Mutating a minibinder against a bacterial periplasmic heavy metal sensor

The surface that the binder covers on this bacterial periplasmic heavy metal sensor combines helices, short strands and loops. It is rich in arginine and lysine, with acidic and hydrophobic side chains among them. The binder is a very acidic, 94-residue protein with two strands and three helices. All structures and binding outcomes here come from computation, not from measurement.

Target: MTAWICFPLLLAPMARAYGQPAHSEHRLSVVVDGSRTPDRIPDELAYRHFILSIAERRNPSQEESRRRDIRLTDIRLSDPDQYLLIAAVQGLREELETIEEARKEALQDMSVTRDATLASLKAREDKAIAAVRSSLRLLSPDGQARLDEHIKTRVKKRIVILGDPQQSAGAVASGRTGP

Starting binder: DETYYIPFDDGDAYIEFPTNPTSDDAKEEVEKFLTTNADYTPETLKELLEEFLEAMEEELEELEDDDDDDDDAIDFAKAIIKFLKLMIKYLEEL

Backbone model:
């Protein structure tokens, strides 16, 4: 019973619930347009979505793979730094594929352990992404600087955060997800 | 060659918006999204994209009415709107 008290805060995305059929007034607006105000995009949000965008989850098309390769080379890392990033991303891709298959199986499971399994898979996914994020400290100082510049000048400008305008006055609150 | 990343509530969901979107790009993105975000169905994704389209159409109108906005932000909004329409059309065909 008491475990349910914590869930109301996680379910507080009332903005998500209003995504029901559009019989109500318009509920989403652009809260942050990174192309206009990139410094309002949190660094860690931009790093996370960049990492996910180059990790590719499964069976990418040739065109999807080509776009990812362009993103990687656009940073202009040294060969050692680029090999380190590619190796970290490759390991993440393999882990994400395993998690996706397990998640699909868990979503078909009607037992009482379903929610615990999904929560465990989410934690495993967050850990895998955090491992890549942490491995970026192993890049050379120049590689870290080039990546940070790429995040700030290219990736943040590509992010648009949507949300409920009344709840989004604080900028990024509705764009965040819980752990 | 540039792509927007739109985060969603679960933190791991996103949509890639190509600068010159085609219907093949939209099909690929819908299939990727539904494969990697199993909580969504084609219908709930379509409803989300329709809300997003309305938000972006209002944003574009404000950008075009604002004397201080730049052409790059307008071009991005137009590309996003075009791609959302292509994704919705593909979802209607499923």
């Amino acid at each position: 019973m008491t475990a349910w008290i914590c869930f109301p805060l996680l379910l507080a995305p009332m903005a998500r619930a209003y995504g029901q059929p559009a019989h109500s007034e318009h509920r989403l607006s652009v809260v942050v347009d990174g192309s206009r105000t990139p410094d309002r995009i949190p660094d860690e949000l931009a790093y996370r979505h960049f990492i996910l965008s180059i990790a590719e989850r499964r069976n990418p098309s040739q065109e999807e793979s080509r776009r990812r390769d362009i993103r990687l080379t656009d940073i202009r890392l040294s060969d050692p730094d680029q090999y380190l990033l590619i190796a970290a991303v490759q390991g993440l891709r393999e882990e994400l594929e395993t998690i996706e298959e397990a998640r699909k199986e868990a979503l078909q499971d009607m037992s009482v352990t379903r929610d615990a399994t999904l929560a465990s898979l989410k934690a495993r996914e967050d850990k895998a992404i955090a491992a890549v994020r942490s491995s970026l400290r192993l890049l050379s100082p120049d590689g870290q600087a080039r990546l940070d510049e790429h995040i700030k000048t290219r990736v943040k400008k590509r992010i648009v955060i949507l949300g409920d305008p009344q709840q989004s006055a604080g900028a990024v609150a509705s764009g965040r997800t819980g752990p | 060659d540039e792509t927007y990343y739109i985060p969603f509530d679960d933190g791991d969901a996103y949509i890639e918006f190509p600068t010159n979107p085609t219907s093949d790009d939209a099909k690929e993105e819908v299939e990727k999204f539904l494969t990697t975000n199993a909580d969504y169905t084609p219908e709930t994704l379509k409803e989300l994209l329709e809300e997003f389209l309305e938000a972006m159409e209002e944003e574009l109108e404000e950008l075009e009415d604002d004397d201080d906005d730049d052409d790059d932000a307008i071009d991005f909004a137009k590309a996003i709107i075009k791609f959302l329409k292509l994704m919705i059309k593909y979802l209607e065909e499923l």

At the start, the binder's first strand runs alongside the target, with Y5 making a backbone hydrogen bond to target R158. Binder D12, in the second strand, forms salt bridges with target R48 and K122, and the binder's second helix lies over target L28, V30 and L162. Each step mutates the current lead, initially the starting binder, and is judged against it.

Step 1, Y14M, comes out about even in the prediction. In the binder's second strand, tyrosine rests against target L52 and S53 and hydrogen bonds to the L52 backbone. Methionine gives up that bond but touches target W4, H49 and L52 in a shifted pose, so the new contacts may offset the loss. The mutation is not kept.

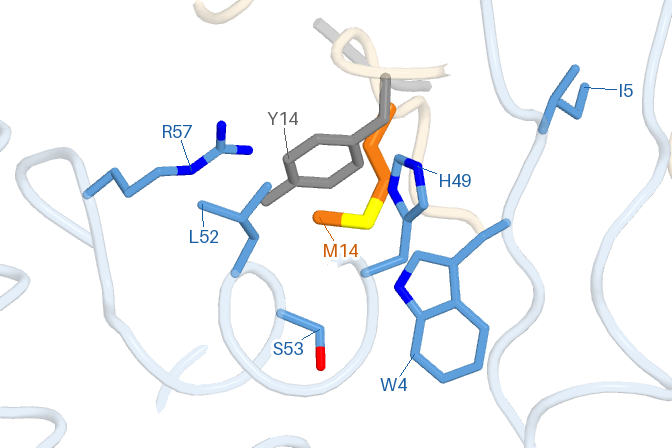
Y14M beside target W4, H49, L52 and S53, with the old side chain in gray, the new one in orange and target residues in blue. Only one of the repeated predictions is pictured each time, with dashes for its possible hydrogen bonds; the text counts only contacts that most of the models share.

Step 2, D69L, is expected to make little difference. The binder's loop aspartate forms a salt bridge with target R36, whereas leucine finds no lasting partner. That bridge appears dispensable, as exposed ion pairs often are. The lead is unchanged.

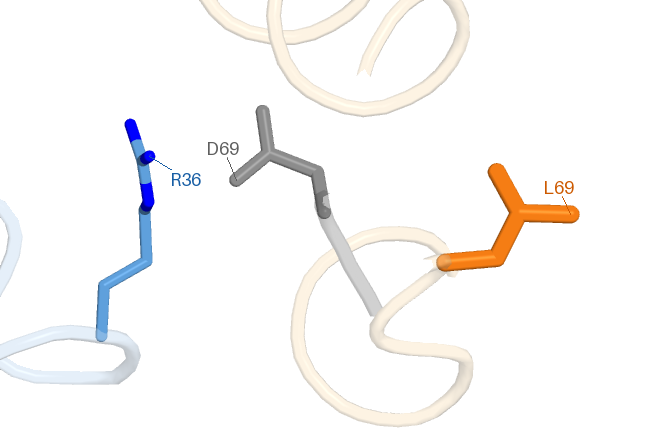
D69L with target R36.

Step 3, D12K+N37F, is computed to be unfavorable. Binder D12 bridges to target R48 and K122, although it also lies near target E125 and D126. Lysine only grazes this mixed patch. Binder loop position 37 has no stable contact before or after. The lost bridges are a plausible cause, but the mutations are not tested apart, and both are dropped.

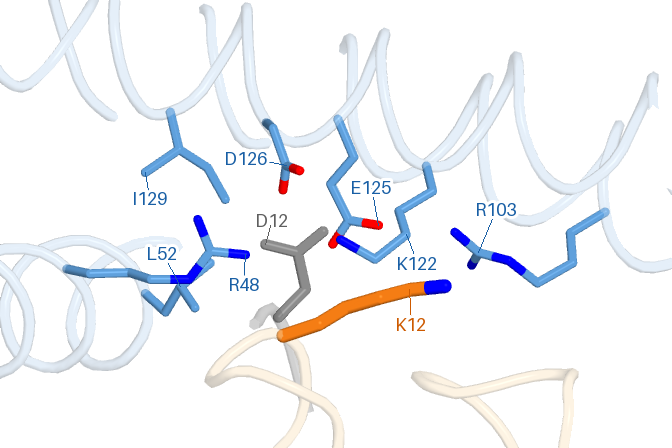
D12K among target R48, K122, E125 and D126.

Step 4, M56I+A73E, comes out far behind in the prediction. Binder M56, in the second helix, only brushes target V30, and A73, in the third, brushes target S35 and R36. The variant cannot be placed reliably on the target. Such light contacts do not explain the result, though disturbed helix packing might. Neither mutation is retained.

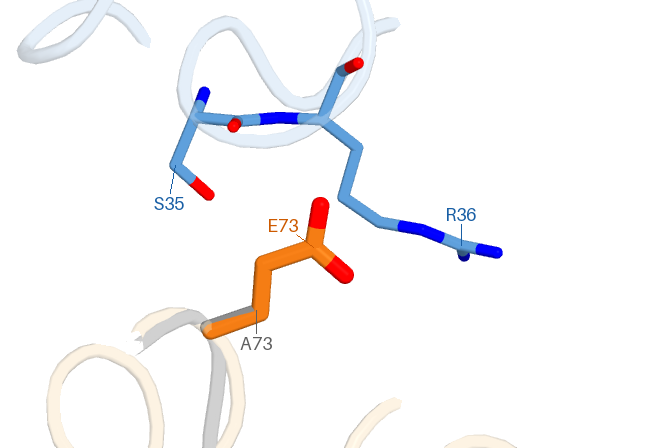
A73E overlaid on the earlier pose, near target S35 and R36.

Step 5, Y4Q+D69W, is expected to hurt badly, and the complex has no dependable arrangement. In the lead, Y4 of the binder's first strand lies against target R158, and D69 pairs with target R36. Since step 2 tolerates losing that bridge, suspicion falls on the missing ring at position 4 or the bulk of tryptophan at 69. The pair is discarded.

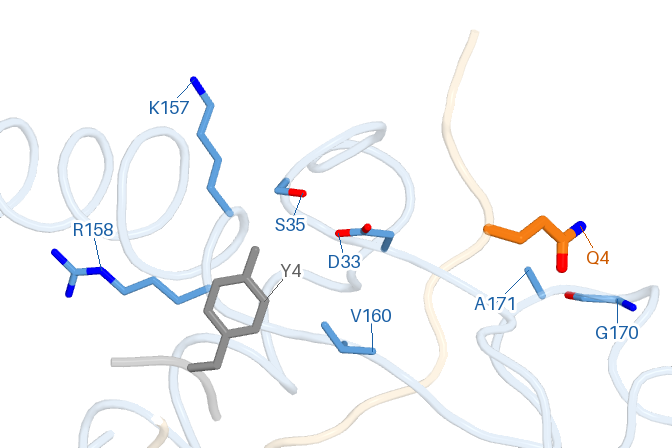
Y4Q overlaid on the earlier pose, near target K157, R158 and V160.

Step 6, Y4W+I6F, is computed to be roughly neutral. Both first-strand positions keep their partners, tryptophan against target R158 and phenylalanine against target V160, while binder D25 loses its bridge to target R67. Aromatic rings stack well against arginine, which may be why tryptophan can stand in for tyrosine. The starting binder remains the current lead.

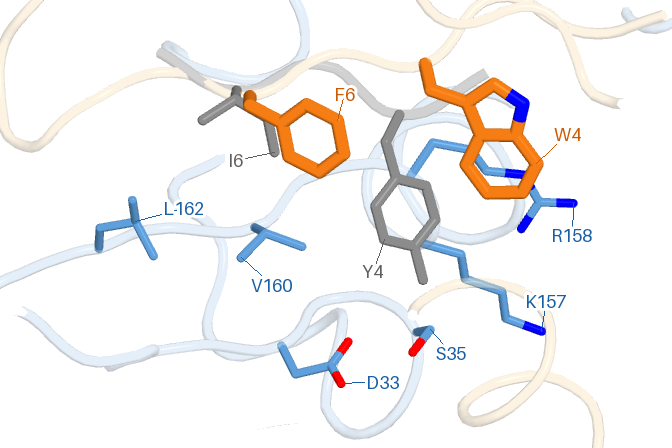
Y4W+I6F beside target R158, V160 and L162.

Step 7, E59Y, comes out far ahead in the prediction. In the binder's second helix, glutamate touches target V30 and bridges to target R36, but sits near the like-charged target D33. Tyrosine lies against V30 and D33 and hydrogen bonds to D33. Replacing repulsion with a hydrogen bond and a broad ring probably outweighs the lost bridge. As the pose shifts, binder F52 also reaches target L28, and binder E54 pairs with target R27. This variant becomes the current lead.

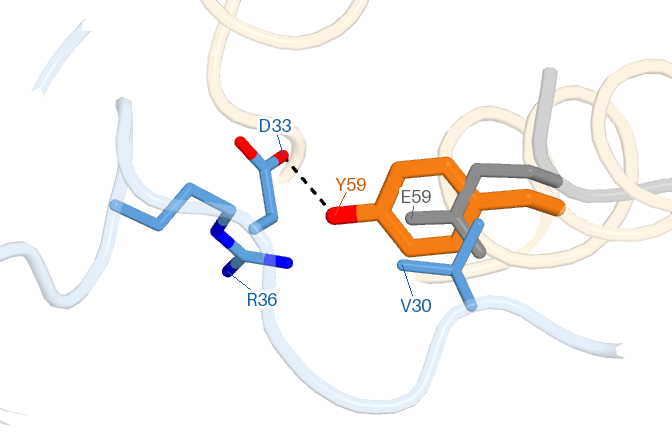
E59Y with target V30, D33 and R36.

Step 8, E29P+E43K, is expected to hurt. These positions, in the binder's first and second helices, make no consistent target contact in either form. The pose moves, separating binder E2 from its bridge with target R158 and binder K32 from target R57. Any effect is probably indirect, perhaps through proline straining the helix. The pair is set aside.

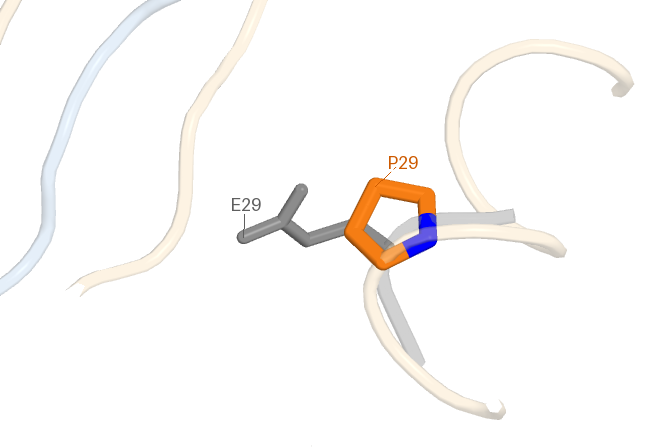
E29P with the old binder overlaid on the new pose and no target residue close enough to draw.

Step 9, L48Y+F76I, finishes about level with the current lead in the prediction. Tyrosine at 48 gives the binder's second helix a new contact with target L28. In the third helix, F76 covers target D33, S35 and V160, while isoleucine only skims S35. A gain and a loss may cancel, and neither mutation is carried forward.

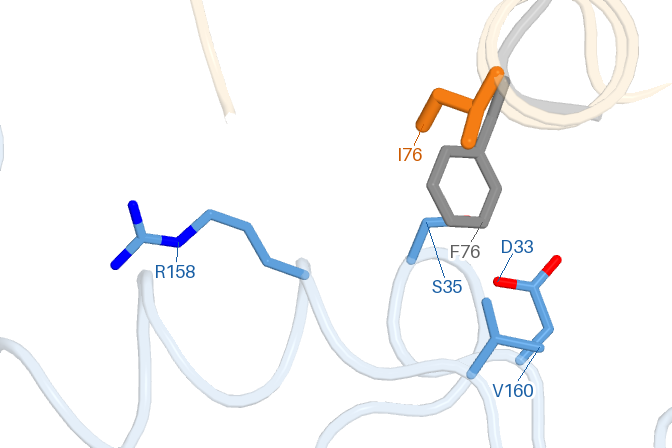
F76I near target D33, S35 and V160.

Step 10, E2Q+I15S, is computed to be unfavorable. Binder E2, in the opening loop, bridges to target R158, but glutamine loses that pairing and sits loosely near target L28 and L162. The binder adopts a different pose, in which second-strand position 15, previously without a regular partner, makes a backbone hydrogen bond to R158. Lost charge or lost support within the binder could be responsible. The lead stays.

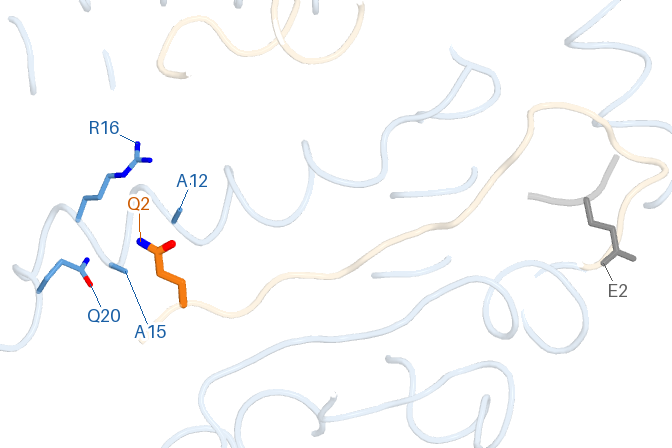
E2Q with the old binder overlaid on the new pose, near target A12, A15, R16 and Q20.

Step 11, E29V+F76H, comes out behind in the prediction. Valine in the binder's first helix makes only glancing contact with target F7. Histidine leaves the phenylalanine's site on target D33, S35 and V160 and meets target R158 instead. Step 9 gives up much of that site without a net penalty, so the cause is uncertain, and valine's poor fit to helices may contribute. Both are dropped.

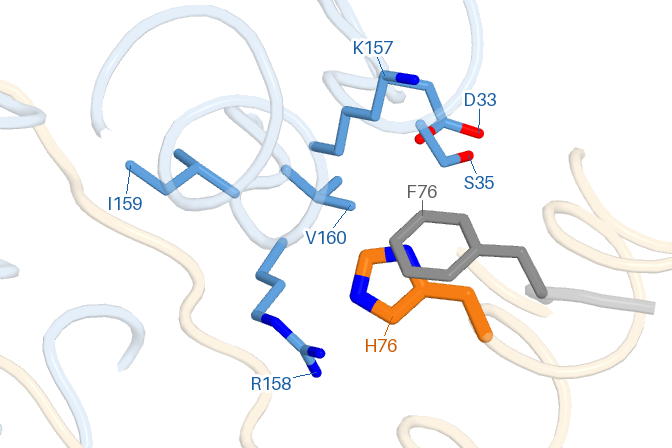
F76H near target D33, S35, R158 and V160.

Step 12, K32E+Y40I, is expected to hurt. In the binder's first helix, K32 lies along target R57. Glutamate adds a salt bridge to R57 but also comes near the acidic target E100. Binder loop position 40 has no persistent contact either way, and elsewhere the bridges to target R158 and R27 disappear. The new ion pair apparently does not cover the costs, and the variant is not kept.

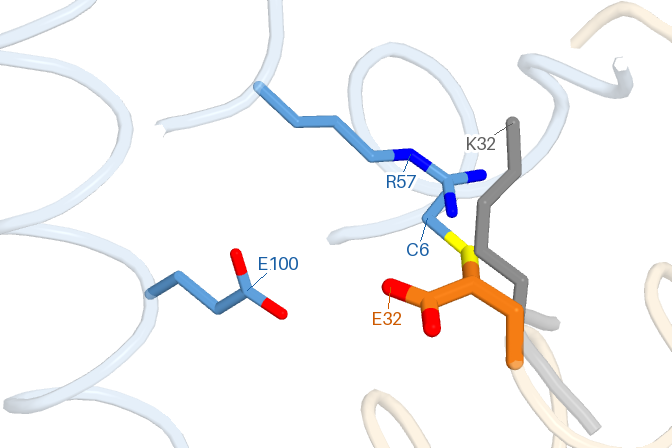
K32E with the old binder overlaid on the new pose, near target R57 and E100.

Step 13, D39R+Y59I, is computed to be strongly unfavorable, leaving no trustworthy placement of the binder. In the lead, loop residue D39 touches target L107, and Y59 engages target V30 and D33. Isoleucine cannot supply the tyrosine's hydrogen bond, which fits the lesson of step 7, but arginine near a basic surface could also be at fault. The pair is discarded.

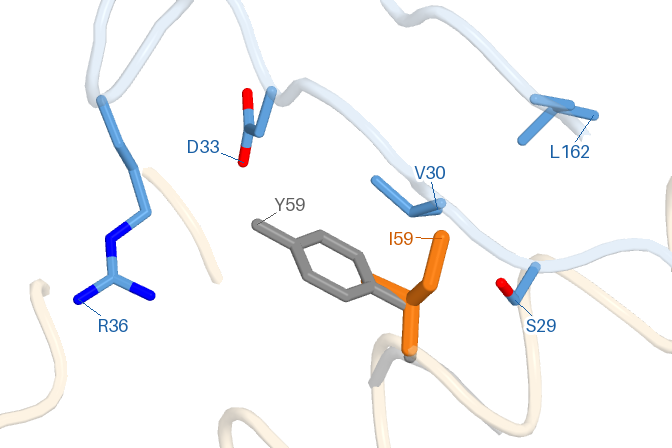
Y59I overlaid on the earlier pose, near target V30, D33 and R36.

Step 14, E16A+D39N, is computed to be favorable. Alanine in the binder's second strand gives up the glutamate's salt bridge to target R71 and makes no regular contact. At loop position 39, asparagine touches target I5 where aspartate touched target L107. A neutral residue may sit more easily by these hydrophobic groups, but neither mutation can be credited alone. Both join E59Y in the current lead.

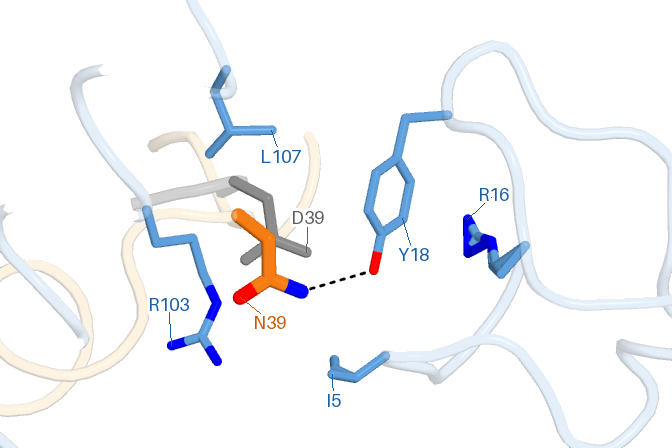
D39N near target I5, R103 and L107.

Step 15, D9W, is expected to hurt severely. In the loop between the binder's strands, aspartate touches target C6, whereas tryptophan lies against target G163. The pose shifts, parting binder Y14 from target S53 and breaking the backbone hydrogen bond from binder A38 to target E100. Aspartate often stabilizes turns, and a bulky ring may reshape this one. The mutation is not adopted.

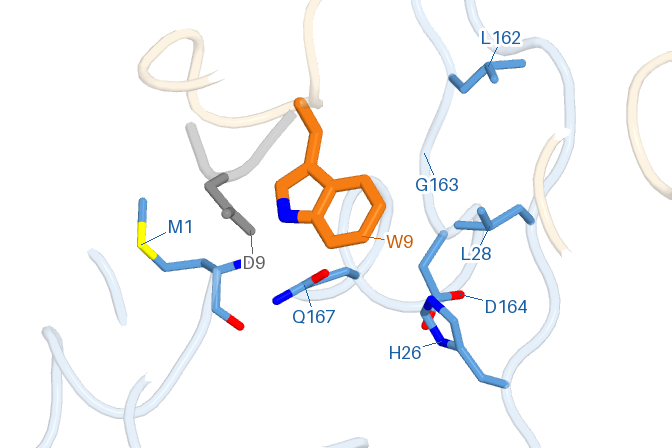
D9W with the old binder overlaid on the new pose, near target L162, G163 and D164.

Step 16, K32R, comes out behind in the prediction. In the current lead, binder K32 lies along target R57 and bridges to target E64. Arginine keeps the charge but loses both contacts, only brushing target R58. Together with step 12, this suggests that lysine's shape matters here, beyond its charge. Lysine stays.

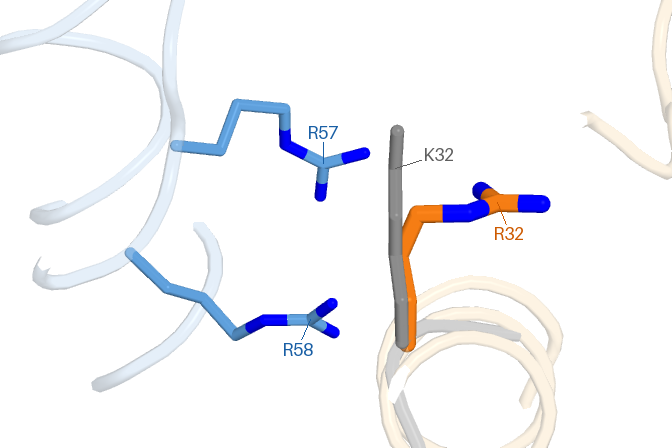
K32R with the old binder overlaid on the new pose, near target R57 and R58.

Step 17, G11H, is computed to be highly unfavorable. The binder's loop glycine lightly touches target L45, R48 and L52, while histidine has no stable partner, and binder A55 slips off target L162. The turn may need glycine's small size or backbone freedom. The lead is unchanged.

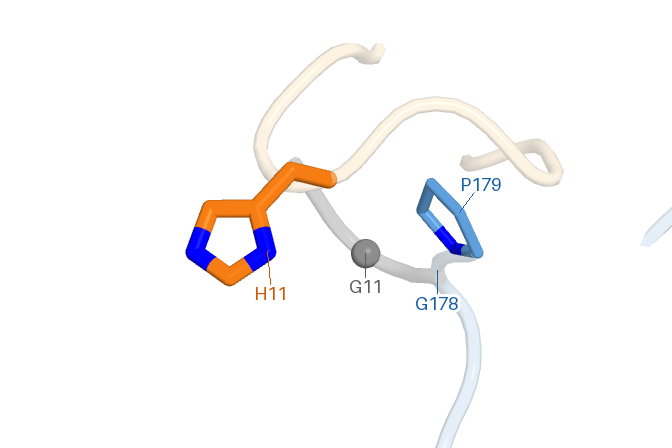
G11H with the old binder overlaid on the new pose, near target G178 and P179.

Step 18, D9M, falls far behind in the prediction. Methionine leaves target C6 to touch target I161 and make a backbone hydrogen bond with target L162, but binder Y14 and A55 lose their contacts with target S53 and L162. Since flexible methionine fares much like tryptophan, the loop seems to favor a short polar residue. Aspartate is retained.

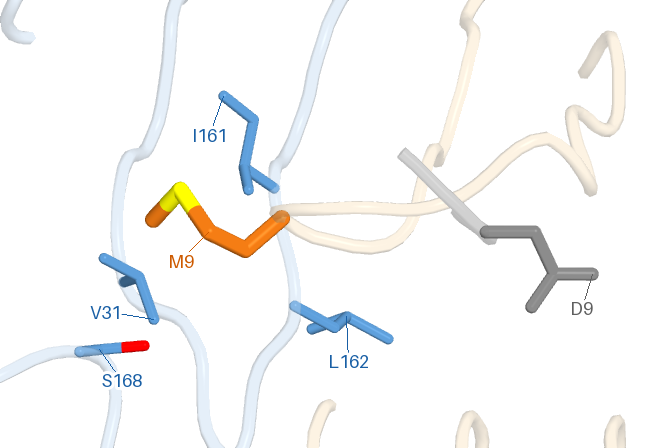
D9M with the old binder overlaid on the new pose, near target I161 and L162.

The best design overall comes from step 14 and carries E16A+D39N+E59Y. It is far ahead of the start in predicted binding, and its interface is modelled with confidence.

Final binder: DETYYIPFDDGDAYIAFPTNPTSDDAKEEVEKFLTTNANYTPETLKELLEEFLEAMEEYLEELEDDDDDDDDAIDFAKAIIKFLKLMIKYLEEL

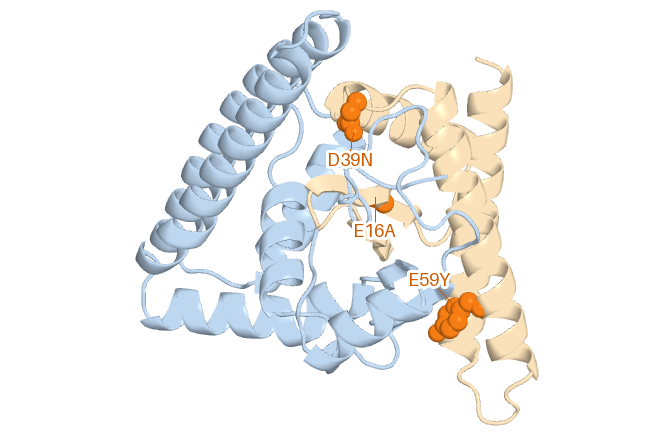
The whole final complex, with the target in pale blue, the binder in pale orange and side chains that differ from the start as orange spheres.

For this target, the predictions favor a binder strand that pairs with the backbone of target R158 and V160, as Y5 does, with an aromatic residue at binder position 4 against R158. Alongside it, binder F52 and A55 cover target L28 and L162. The clearest gain is tyrosine at binder position 59, offering a ring to target V30 and a hydrogen bond to target D33.

Across the target's helices, the favored arrangement keeps binder D12 between target R48 and K122, tyrosine or methionine at 14 against target H49 and L52, and lysine at 32 by target R57 and E64. Alanine at 16 and asparagine at 39 are favored as a pair.

The predictions argue against an acid facing target D33, large hydrophobic residues at binder position 9, and histidine in place of binder G11. They also give little reason to chase every salt bridge on this basic surface, since bridges to target R36 and R71 are given up in designs that come out ahead.